# A three-helix minibinder against a type III secretion effector

The binder covered a largely helical surface of a type III secretion effector protein from Pseudomonadota, where leucines, isoleucines and tyrosines lay among charged side chains. The target sequence may represent one domain of the protein.

Target: MTPQGLKAKAETPLTKYPHKNQDIRLAREIMKRPDLLKALDRDGRTGGLDAQISRQNIYDVIRSDNPLKYKDDEQLAKDMLKNFNQLKGSFWSKDIKVADLNARAQRPLTGNPHRDQLTHLAREVFNRSNLLQQMDNVASPDYDGRISKRGLKKLSH

Starting binder, 65 residues: MSRRERIGVVLAIAYMLANGVDPRRIARMLERAGNTQEEMMRLFDMAFDYLDDLEEALEEEEEEQ

Folding the sequences together gives this model.
Amino acid sequence: MTPQGLKAKAETPLTKYPHKNQDIRLAREIMKRPDLLKALDRDGRTGGLDAQISRQNIYDVIRSDNPLKYKDDEQLAKDMLKNFNQLKGSFWSKDIKVADLNARAQRPLTGNPHRDQLTHLAREVFNRSNLLQQMDNVASPDYDGRISKRGLKKLSH
Amino acid sequence: MSRRERIGVVLAIAYMLANGVDPRRIARMLERAGNTQEEMMRLFDMAFDYLDDLEEALEEEEEEQ
């Protein structure tokens, strides 16, 4: 359904037959919501659904007890950048090692707010296998288990 | 929430999903609006059902061409 098709449907006069009016009434309800109308300018209004988070994945997100659960992938990449030096651990390392991030995700919470925030971040990134793969892949095409600062910048825009 | 308000919310969720809005952002908005976890899952369920029905109808139109 295009924005022009939606507007044309909403402007259609109601018929004598209430059941035939359902589409018209639905279109009129949608037209009352300006934020929804602005989003109708997006190309591929239904075509992006299969590329998005599955139904089961959002249910699992809602049930999660991780405080970072509602952050999208861009926001998590920004959080990784913000804490890059601490996540890479070694002053001599240039990249975050995926193995070190995994080890951090396995740590029990300590009660220290900053350390526990990093634990939650590592746990949430490891819960998102596609994001983790992109972080590794952007850093190296060979999947060498490293996450670079440049790769995180590319994912965080 | 009234029936009309619920229908409007479900349509807004469906529209945002169809346009590639991250469902996590949608869920955060619903939670801040006072919805429980069960209410949010039901709203998403209805939105996904609506999109499934719409996708099926569009596939039928393409087959007729």

All structures and binding effects described here were computed, and none was measured. A script chose the mutations, applying each set to the parent, the best design up to that point. Mutated residues always belong to the binder, and the partners they contact belong to the target.

## Helix 1, the loop and the helix 3 face

Variant 1 combined Ala12→Pro in helix 1 with Gly20→Asn in the following loop. Ala12 had grazed target Leu36, while Gly20 had no stable partner. Once both were introduced, the predicted interaction persisted essentially unaltered, and the parent was kept. The pose shifted, Pro12 held no contact, and Asn20 only brushed Gly47 and Gly48, so little was exchanged at either site.

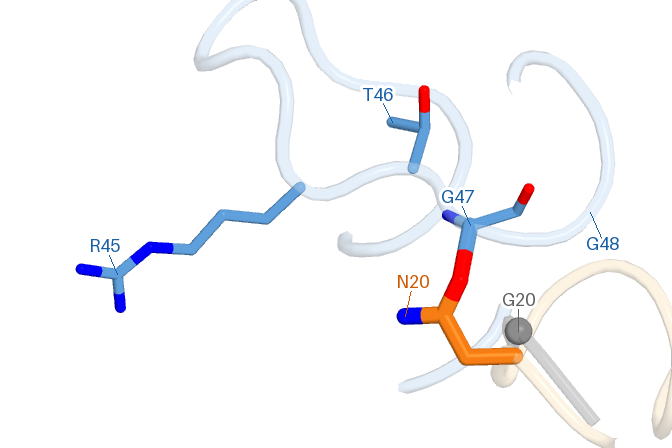
Gly20→Asn near target Arg45 to Gly48, with the old binder overlaid on the new pose, the old side chain gray, the new orange and target residues blue. In every panel, a dashed line is a polar contact in that particular model; only those that persist from model to model count as bonds in the text.

Variant 2 carried Met29→Gln in helix 2 and Asp45→Leu in helix 3. Met29 had no steady partner; Asp45 had a salt bridge to target Arg55 and a hydrogen bond to Tyr59. The short version: likely better binding, making this the new parent. In a shifted pose, Gln29 lay against Asp35, Lys38 and Ala39, Leu45 grazed Tyr59, and binder Tyr15 gained Asp23 and Ala27. A neutral amide plausibly suited that mixed-charge patch, though neither mutation was tested alone.

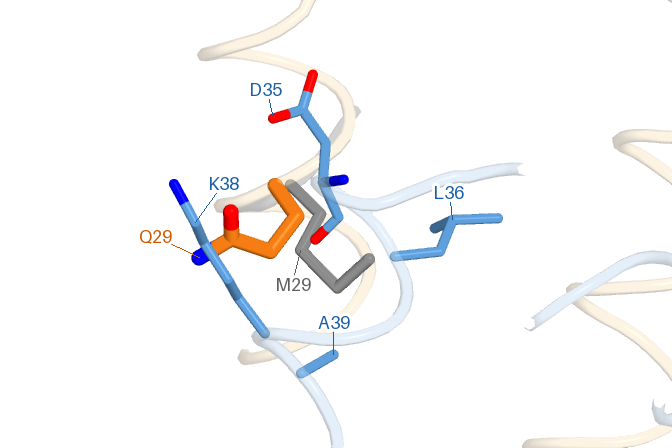
Met29→Gln beside target Asp35, Lys38 and Ala39, with the old binder overlaid on the new pose.

Variant 3 brought Met41→Ile and Glu61→Val to helix 3. Met41 had rested on target Tyr59, Ile62 and Arg63; Glu61 had no regular contact. Predicted affinity relative to the parent rose, and both mutations were carried forward. Ile41 kept the same partners and Val61 found none, but binder Leu45 and Phe48 now packed against Tyr59. The stiffer, branched isoleucine may have helped seat this face.

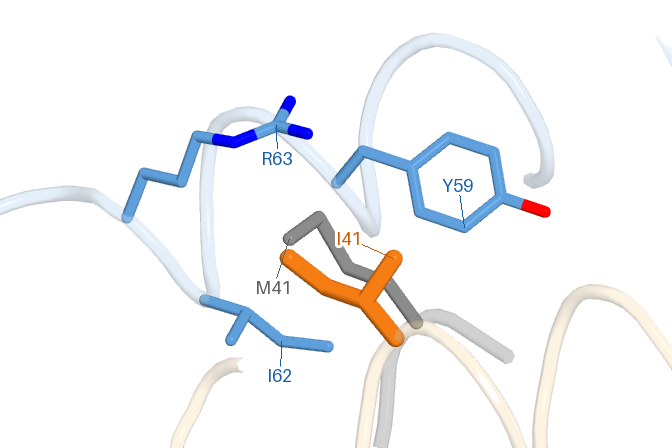
Met41→Ile with target Tyr59, Ile62 and Arg63.

## Charged and aromatic contacts across the helices

Variant 4 paired Arg24→Gln in helix 2 with Asp52→Lys in helix 3. Arg24 had formed a salt bridge with target Asp73 and lain against Val61, Tyr70, Asp72 and the like-charged Arg128. Asp52 had paired with Arg55. After these mutations, predicted affinity was far lower. No reliable pose emerged, perhaps because two salt bridges were removed and a positive charge was placed near Arg55.

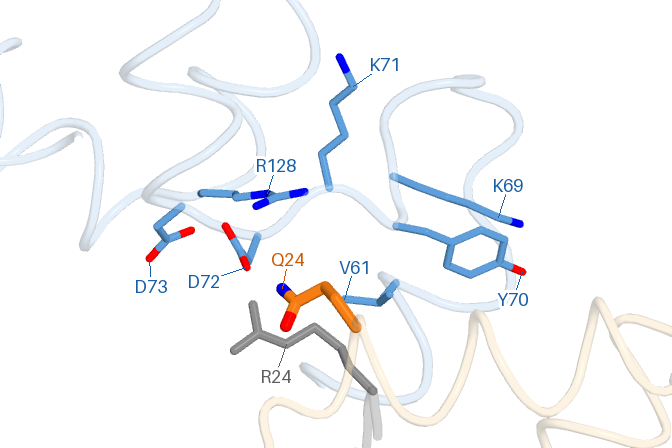
Arg24→Gln among target Val61, Tyr70, Asp73 and Arg128.

Variant 5 made Tyr15→Asp in helix 1 and Arg25→Leu in helix 2. Tyr15 had covered target Met1, Asp23, Leu26, Ala27 and Ile30; Arg25 had hydrogen-bonded to the backbone of Ala39 and Leu40. With these introduced, the modelled interaction weakened sharply. The binder moved, Asp15 touched only Leu36, and Leu25 lost contact. A small carboxylate probably could not replace a ring on this mostly nonpolar patch, and a leucine side chain cannot donate hydrogen bonds.

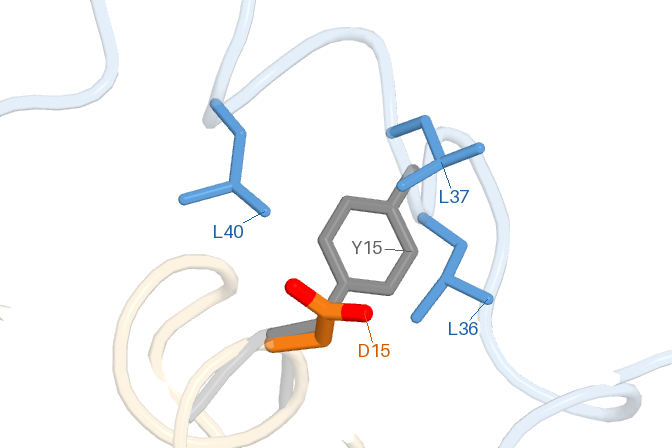
Tyr15→Asp near target Leu36, Leu37 and Leu40, with the old binder overlaid on the new pose.

Variant 6 comprised Glu5→Arg, Arg25→Lys, Arg28→Tyr and Leu30→Asn. Glu5, in helix 1, had skimmed target Arg33. In helix 2, Arg25 had held the Ala39 and Leu40 backbone, Arg28 had rested on Tyr70, and Leu30 on Leu36. In brief: likely much worse binding. The complex could not be placed confidently. Repulsion near Arg33 and a polar amide against Leu36 were both possible causes.

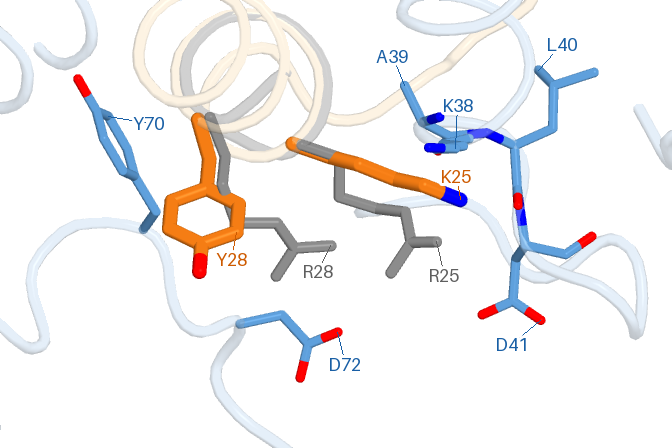
Arg25→Lys and Arg28→Tyr near target Ala39, Leu40 and Tyr70, with the variant overlaid on the parent's pose.

Variant 7 joined Ala12→Lys to three helix 3 mutations, Gln37→Lys, Tyr50→Phe and Leu51→Ile. Ala12 had nestled against target Glu29 and Ile30, Gln37 had hydrogen-bonded to the Ile62 backbone, Tyr50 had brushed Gln22, and Leu51 had no partner. Computed affinity fell steeply against the parent. In a shifted pose, Lys12 made no stable contact, Phe50 met Leu26, and Ile51 grazed Arg55. Lys37 traded the hydrogen bond for a salt bridge to Asp65, close to positive Lys69. Lysine may have been too long for position 12.

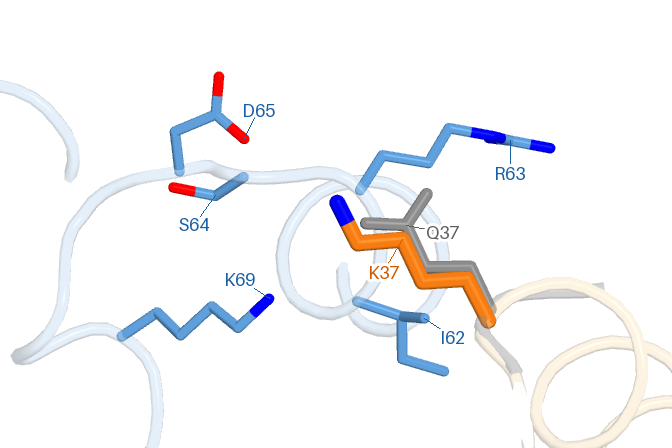
Gln37→Lys near target Ile62, Asp65 and Lys69, with the old binder overlaid on the new pose.

Variant 8 combined Arg24→Gln with Leu45→Gly. Arg24 had bridged to target Asp73 beside Tyr70, and Leu45 had leaned on Tyr59. Afterwards, expected affinity was much lower. The pose changed, Gln24 retained only Val61, and the Gly45 backbone hydrogen-bonded to Tyr59. The lost charge pair probably mattered, although glycine also removes packing and tends to loosen helices.

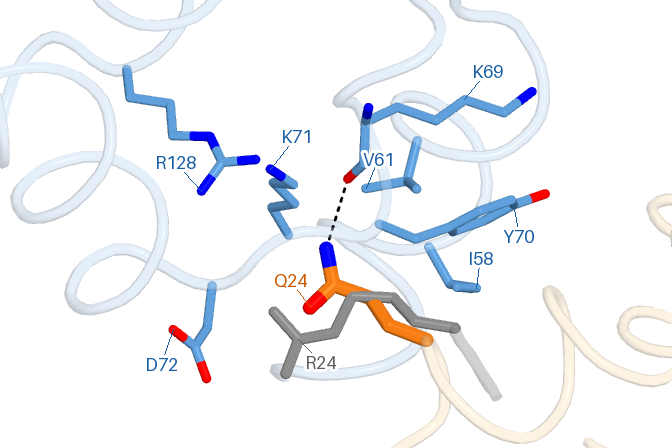
Arg24→Gln near target Val61, Tyr70 and Arg128.

## Helix 2 and its flanking contacts

Variant 9 made Pro23→Val and Gln29→Asn. Pro23, at the start of helix 2, had touched target Ser54 and Ile58; Gln29 had spanned Asp35, Lys38 and Ala39. With both in place, the predicted interaction weakened greatly. Val23 kept Ile58 in an altered pose, but Asn29 lost contact and binder Ala12 left its patch. Asparagine may have been too short, and proline may have helped shape the helix start.

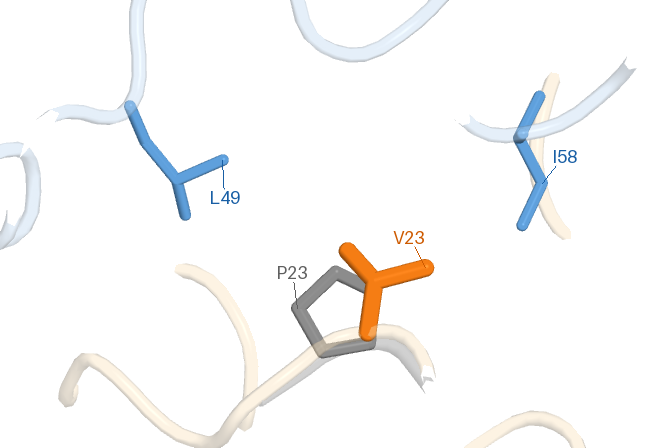
Pro23→Val beside target Leu49 and Ile58, with the old binder overlaid on the new pose.

Variant 10 carried Glu5→Met and Asp52→Glu. Glu5 had lightly touched target Arg33, and Asp52 had formed a salt bridge with Arg55. The short version: likely far worse binding. The binder shifted, Met5 had no partner, and Glu52 merely grazed Arg55, which paired with binder Asp49 instead. Side-chain length apparently mattered at position 52 even with the charge preserved, though Met5 may have contributed.

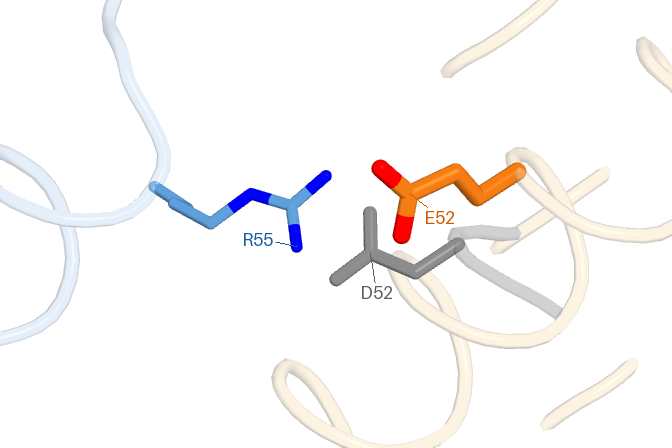
Asp52→Glu beside target Arg55.

Variant 11 introduced Arg28→Phe and Gln29→Trp. Arg28 had lain on target Tyr70, and Gln29 on Asp35, Lys38 and Ala39. Predicted affinity fell relative to the parent. Phe28 kept Tyr70, while Trp29 reached Leu36 and Ala39 but gave up both charged partners. Several helix 1 contacts also disappeared, suggesting that the rings fitted less well than the flexible polar chains.

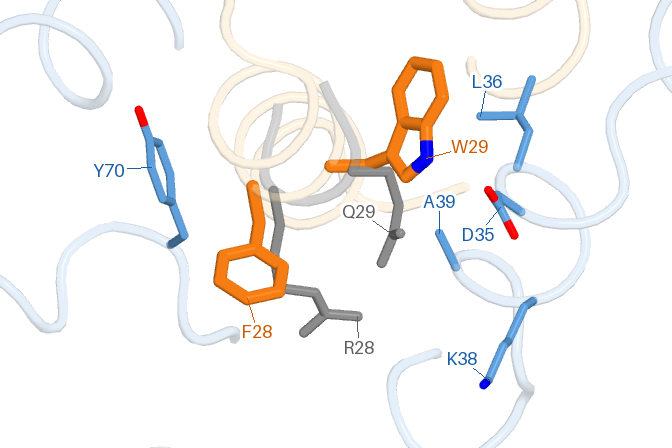
Gln29→Trp and Arg28→Phe with target Asp35, Leu36, Ala39 and Tyr70.

Variant 12 paired Arg24→Asp with Asp52→Tyr, replacing the salt-bridge partners of target Asp73 and Arg55. After these changes, modelled affinity was far lower. No dependable pose was found. Aspartate at position 24 would have faced the acidic Asp72 and Asp73, and tyrosine offered Arg55 no countercharge.

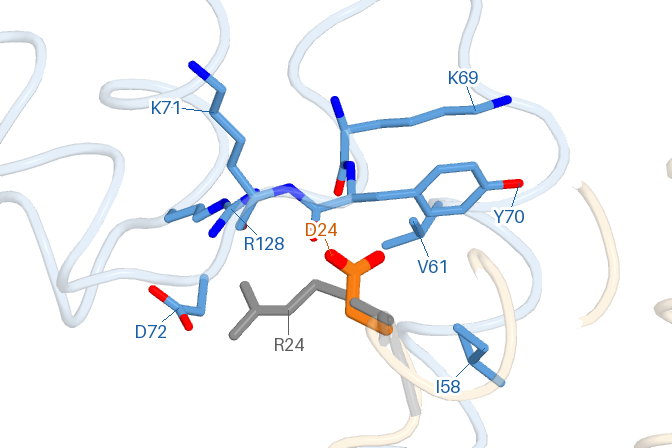
Arg24→Asp near target Tyr70, Asp72 and Arg128, with the variant overlaid on the parent's pose.

## The Arg33 edge and the Ile62 patch

Variant 13 combined Glu5→Leu with the reversion Ile41→Met. Glu5 had grazed target Arg33; Ile41 had contacted Tyr59, Ile62 and Arg63. Once these were introduced, the computed interaction weakened. Leu5 had no partner and Met41 kept all three, but binder Leu45 and Phe48 lost Tyr59. This mirrored variant 3, supporting the inference that isoleucine helped its neighbours pack.

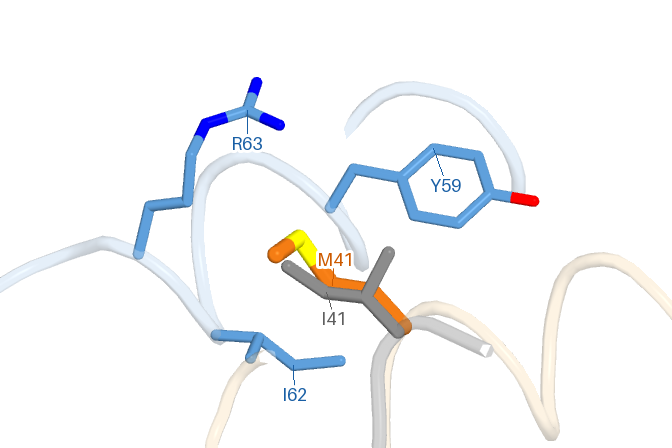
Ile41→Met with target Tyr59, Ile62 and Arg63.

Variant 14 comprised Glu5→Asp, Val9→Thr, Val10→Ala and Gln37→His. In helix 1, Glu5 had brushed target Arg33, Val9 had packed against it, and Val10 had no partner. Gln37 had packed on Ile62 and hydrogen-bonded to its backbone. In brief: likely better binding, so this became the parent. Asp5 formed a salt bridge and a backbone hydrogen bond with Arg33, and Thr9 added another hydrogen bond. Ala10 remained without contacts, His37 preserved both Ile62 interactions, and binder Ile13 gained Leu36. The polar contacts may have helped, but no single mutation could be credited.

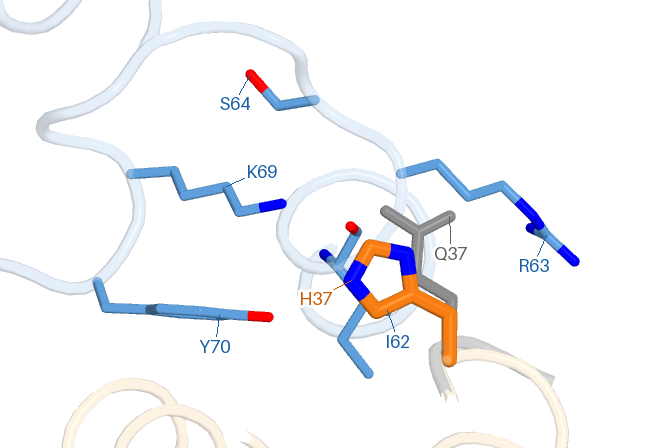
Gln37→His near target Ile62, Arg63 and Lys69.

Variant 15 made Tyr15→Phe, Val21→Arg, Glu31→Arg and Phe48→Leu. Tyr15 had covered the patch around target Leu26, and Val21 in the loop had skimmed Ala39, Leu40 and Thr46. Glu31 had hydrogen-bonded to Tyr70, while Phe48 had lain across Arg55, Ile58 and Tyr59. Expected affinity fell far below the parent's. With no trustworthy pose and all three helices altered, the cause remained unresolved.

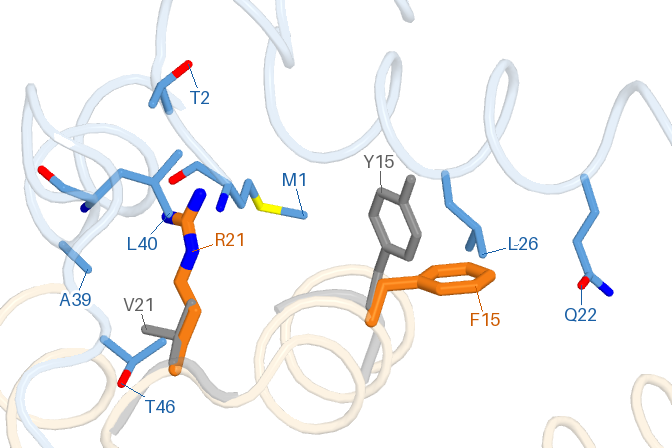
Tyr15→Phe and Val21→Arg near target Met1, Leu26, Leu40 and Thr46, with the variant overlaid on the parent's pose.

Variant 16 carried Ala12→Phe, Pro23→Val, Met40→Ile and Phe48→Ile. Ala12 had touched target Glu29 and Ile30, Pro23 had met Ile58, Met40 had met Ile62, and Phe48 had spanned Arg55, Ile58 and Tyr59. After these mutations, predicted affinity was much lower. The pose shifted: Phe12 lost contact, Val23 moved to Ile53, Ile40 kept Ile62, and Ile48 exchanged Tyr59 for Ile53. The polar bonds to Arg33 vanished too, possibly because the bulky Phe12 displaced helix 1.

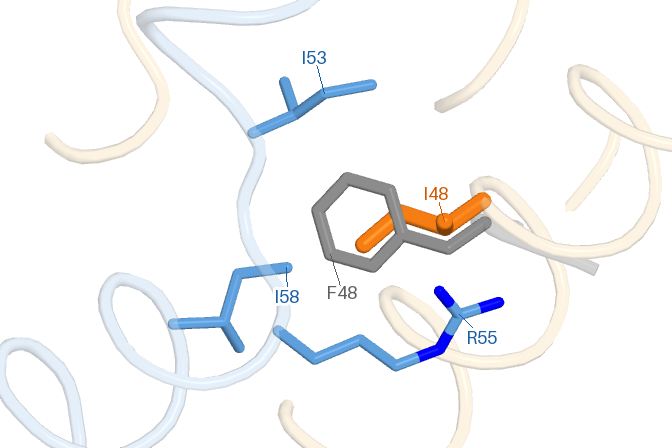
Phe48→Ile with target Ile53, Arg55 and Ile58, with the old binder overlaid on the new pose.

## The rim and the central contacts

Variant 17 made Tyr50→Arg and Glu64→Ser at helix 3 positions without steady target contacts. With both introduced, the modelled interaction stayed about the same, and the parent was retained. Neither new residue engaged the target, which probably explained the tolerance.

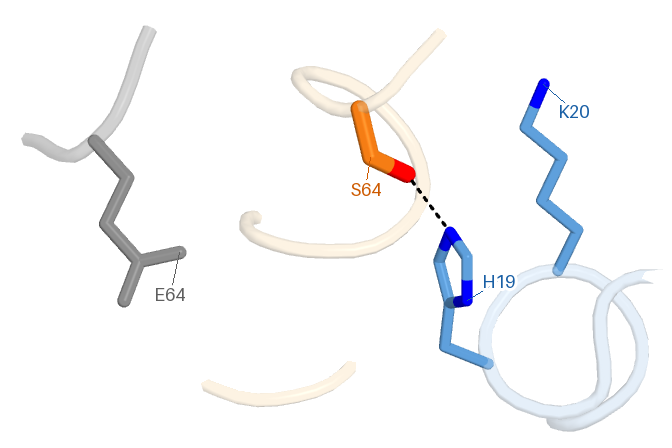
Glu64→Ser with target His19 and Lys20, with the old binder overlaid on the new pose.

Variant 18 comprised Ala12→Leu, Arg28→Tyr, Gln29→Asp and Met40→Trp. Ala12 had contacted target Glu29 and Ile30, Arg28 had touched Tyr70, Gln29 had covered Asp35, Lys38 and Ala39, and Met40 had rested on Ile62. The short version: likely much worse binding. No pose could be assigned with confidence. Crowding at positions 12 and 40, or repulsion from target Asp35, could have been responsible.

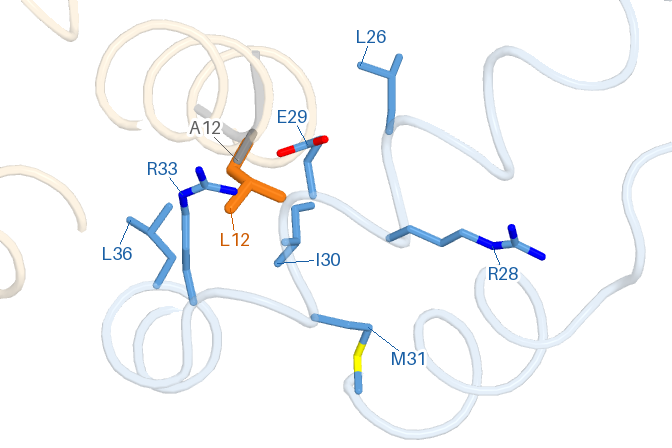
Ala12→Leu near target Leu26, Glu29 and Ile30, with the variant overlaid on the parent's pose.

Variant 19 changed helix 1 through Arg4→Glu, Asp5→Glu, Thr9→Ile and Leu11→Ala. Arg4 had no partner, Asp5 and Thr9 had made polar bonds to target Arg33, and Leu11 had packed against Leu26. Predicted affinity stayed roughly level, and the parent stood. Glu4 made no contact, Glu5 grazed Arg33, Ile9 packed against it, and Ala11 brushed Leu26. The polar bonds to Arg33 therefore seemed dispensable in this combination.

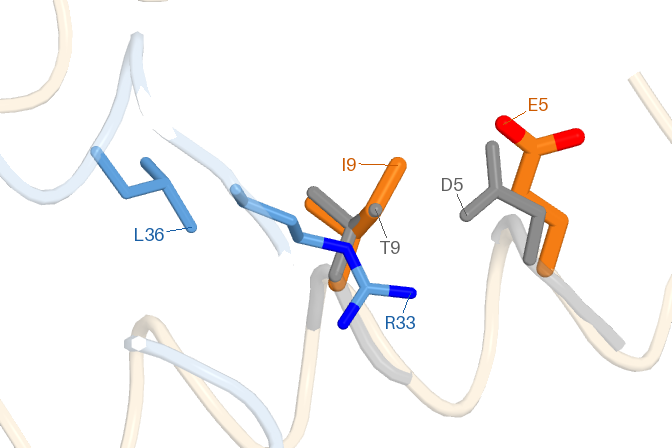
Thr9→Ile and Asp5→Glu near target Arg33 and Leu36.

## The whole interface

Variant 14 was the best design overall, with a confidently modelled interface and far better predicted binding than the start. It carried Glu5→Asp, Val9→Thr, Val10→Ala, Met29→Gln, Gln37→His, Met41→Ile, Asp45→Leu and Glu61→Val.

Final binder: MSRRDRIGTALAIAYMLANGVDPRRIARQLERAGNTHEEMIRLFLMAFDYLDDLEEALEEVEEEQ

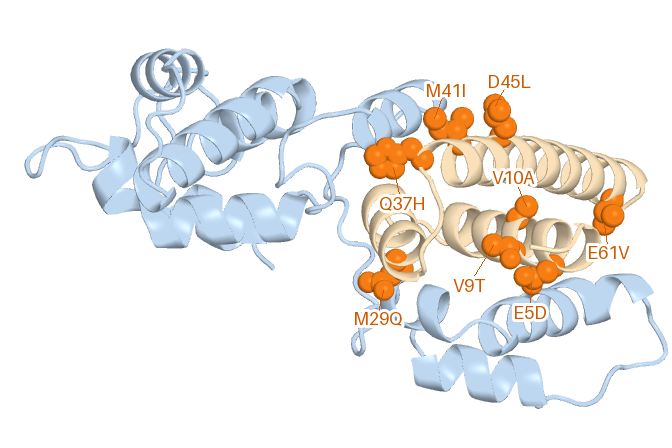
The final complex, with the target pale blue, the binder pale orange and side chains that differ from the start shown as orange spheres.

Because every variant combined mutations, preferences at single positions remained inferences. The predictions favored two nonpolar contact areas. Binder Tyr15, Met16 and a small Ala12 covered the region around target Leu26 and Ile30, while binder Met40, Ile41, Phe44, Leu45 and Phe48 covered target Ile58, Tyr59 and Ile62.

Around these areas, they favored well-matched polar side chains on the binder: Arg24 for target Asp73, the short Asp52 for target Arg55, and Arg25 for backbone hydrogen bonds in the target's loop. Binder Arg28 and Glu31 engaged target Tyr70, neutral Gln29 reached target Asp35 and Lys38, and His37 or Gln37 hydrogen-bonded to the target's Ile62 backbone. Binder positions 4, 9, 11, 50 and 64 looked permissive, and either acidic residue served at position 5.

The predictions argued against replacing binder Arg24 or Asp52, losing the rings at positions 15 and 48, swapping out Pro23 or Gln29, and putting a long or bulky side chain at position 12.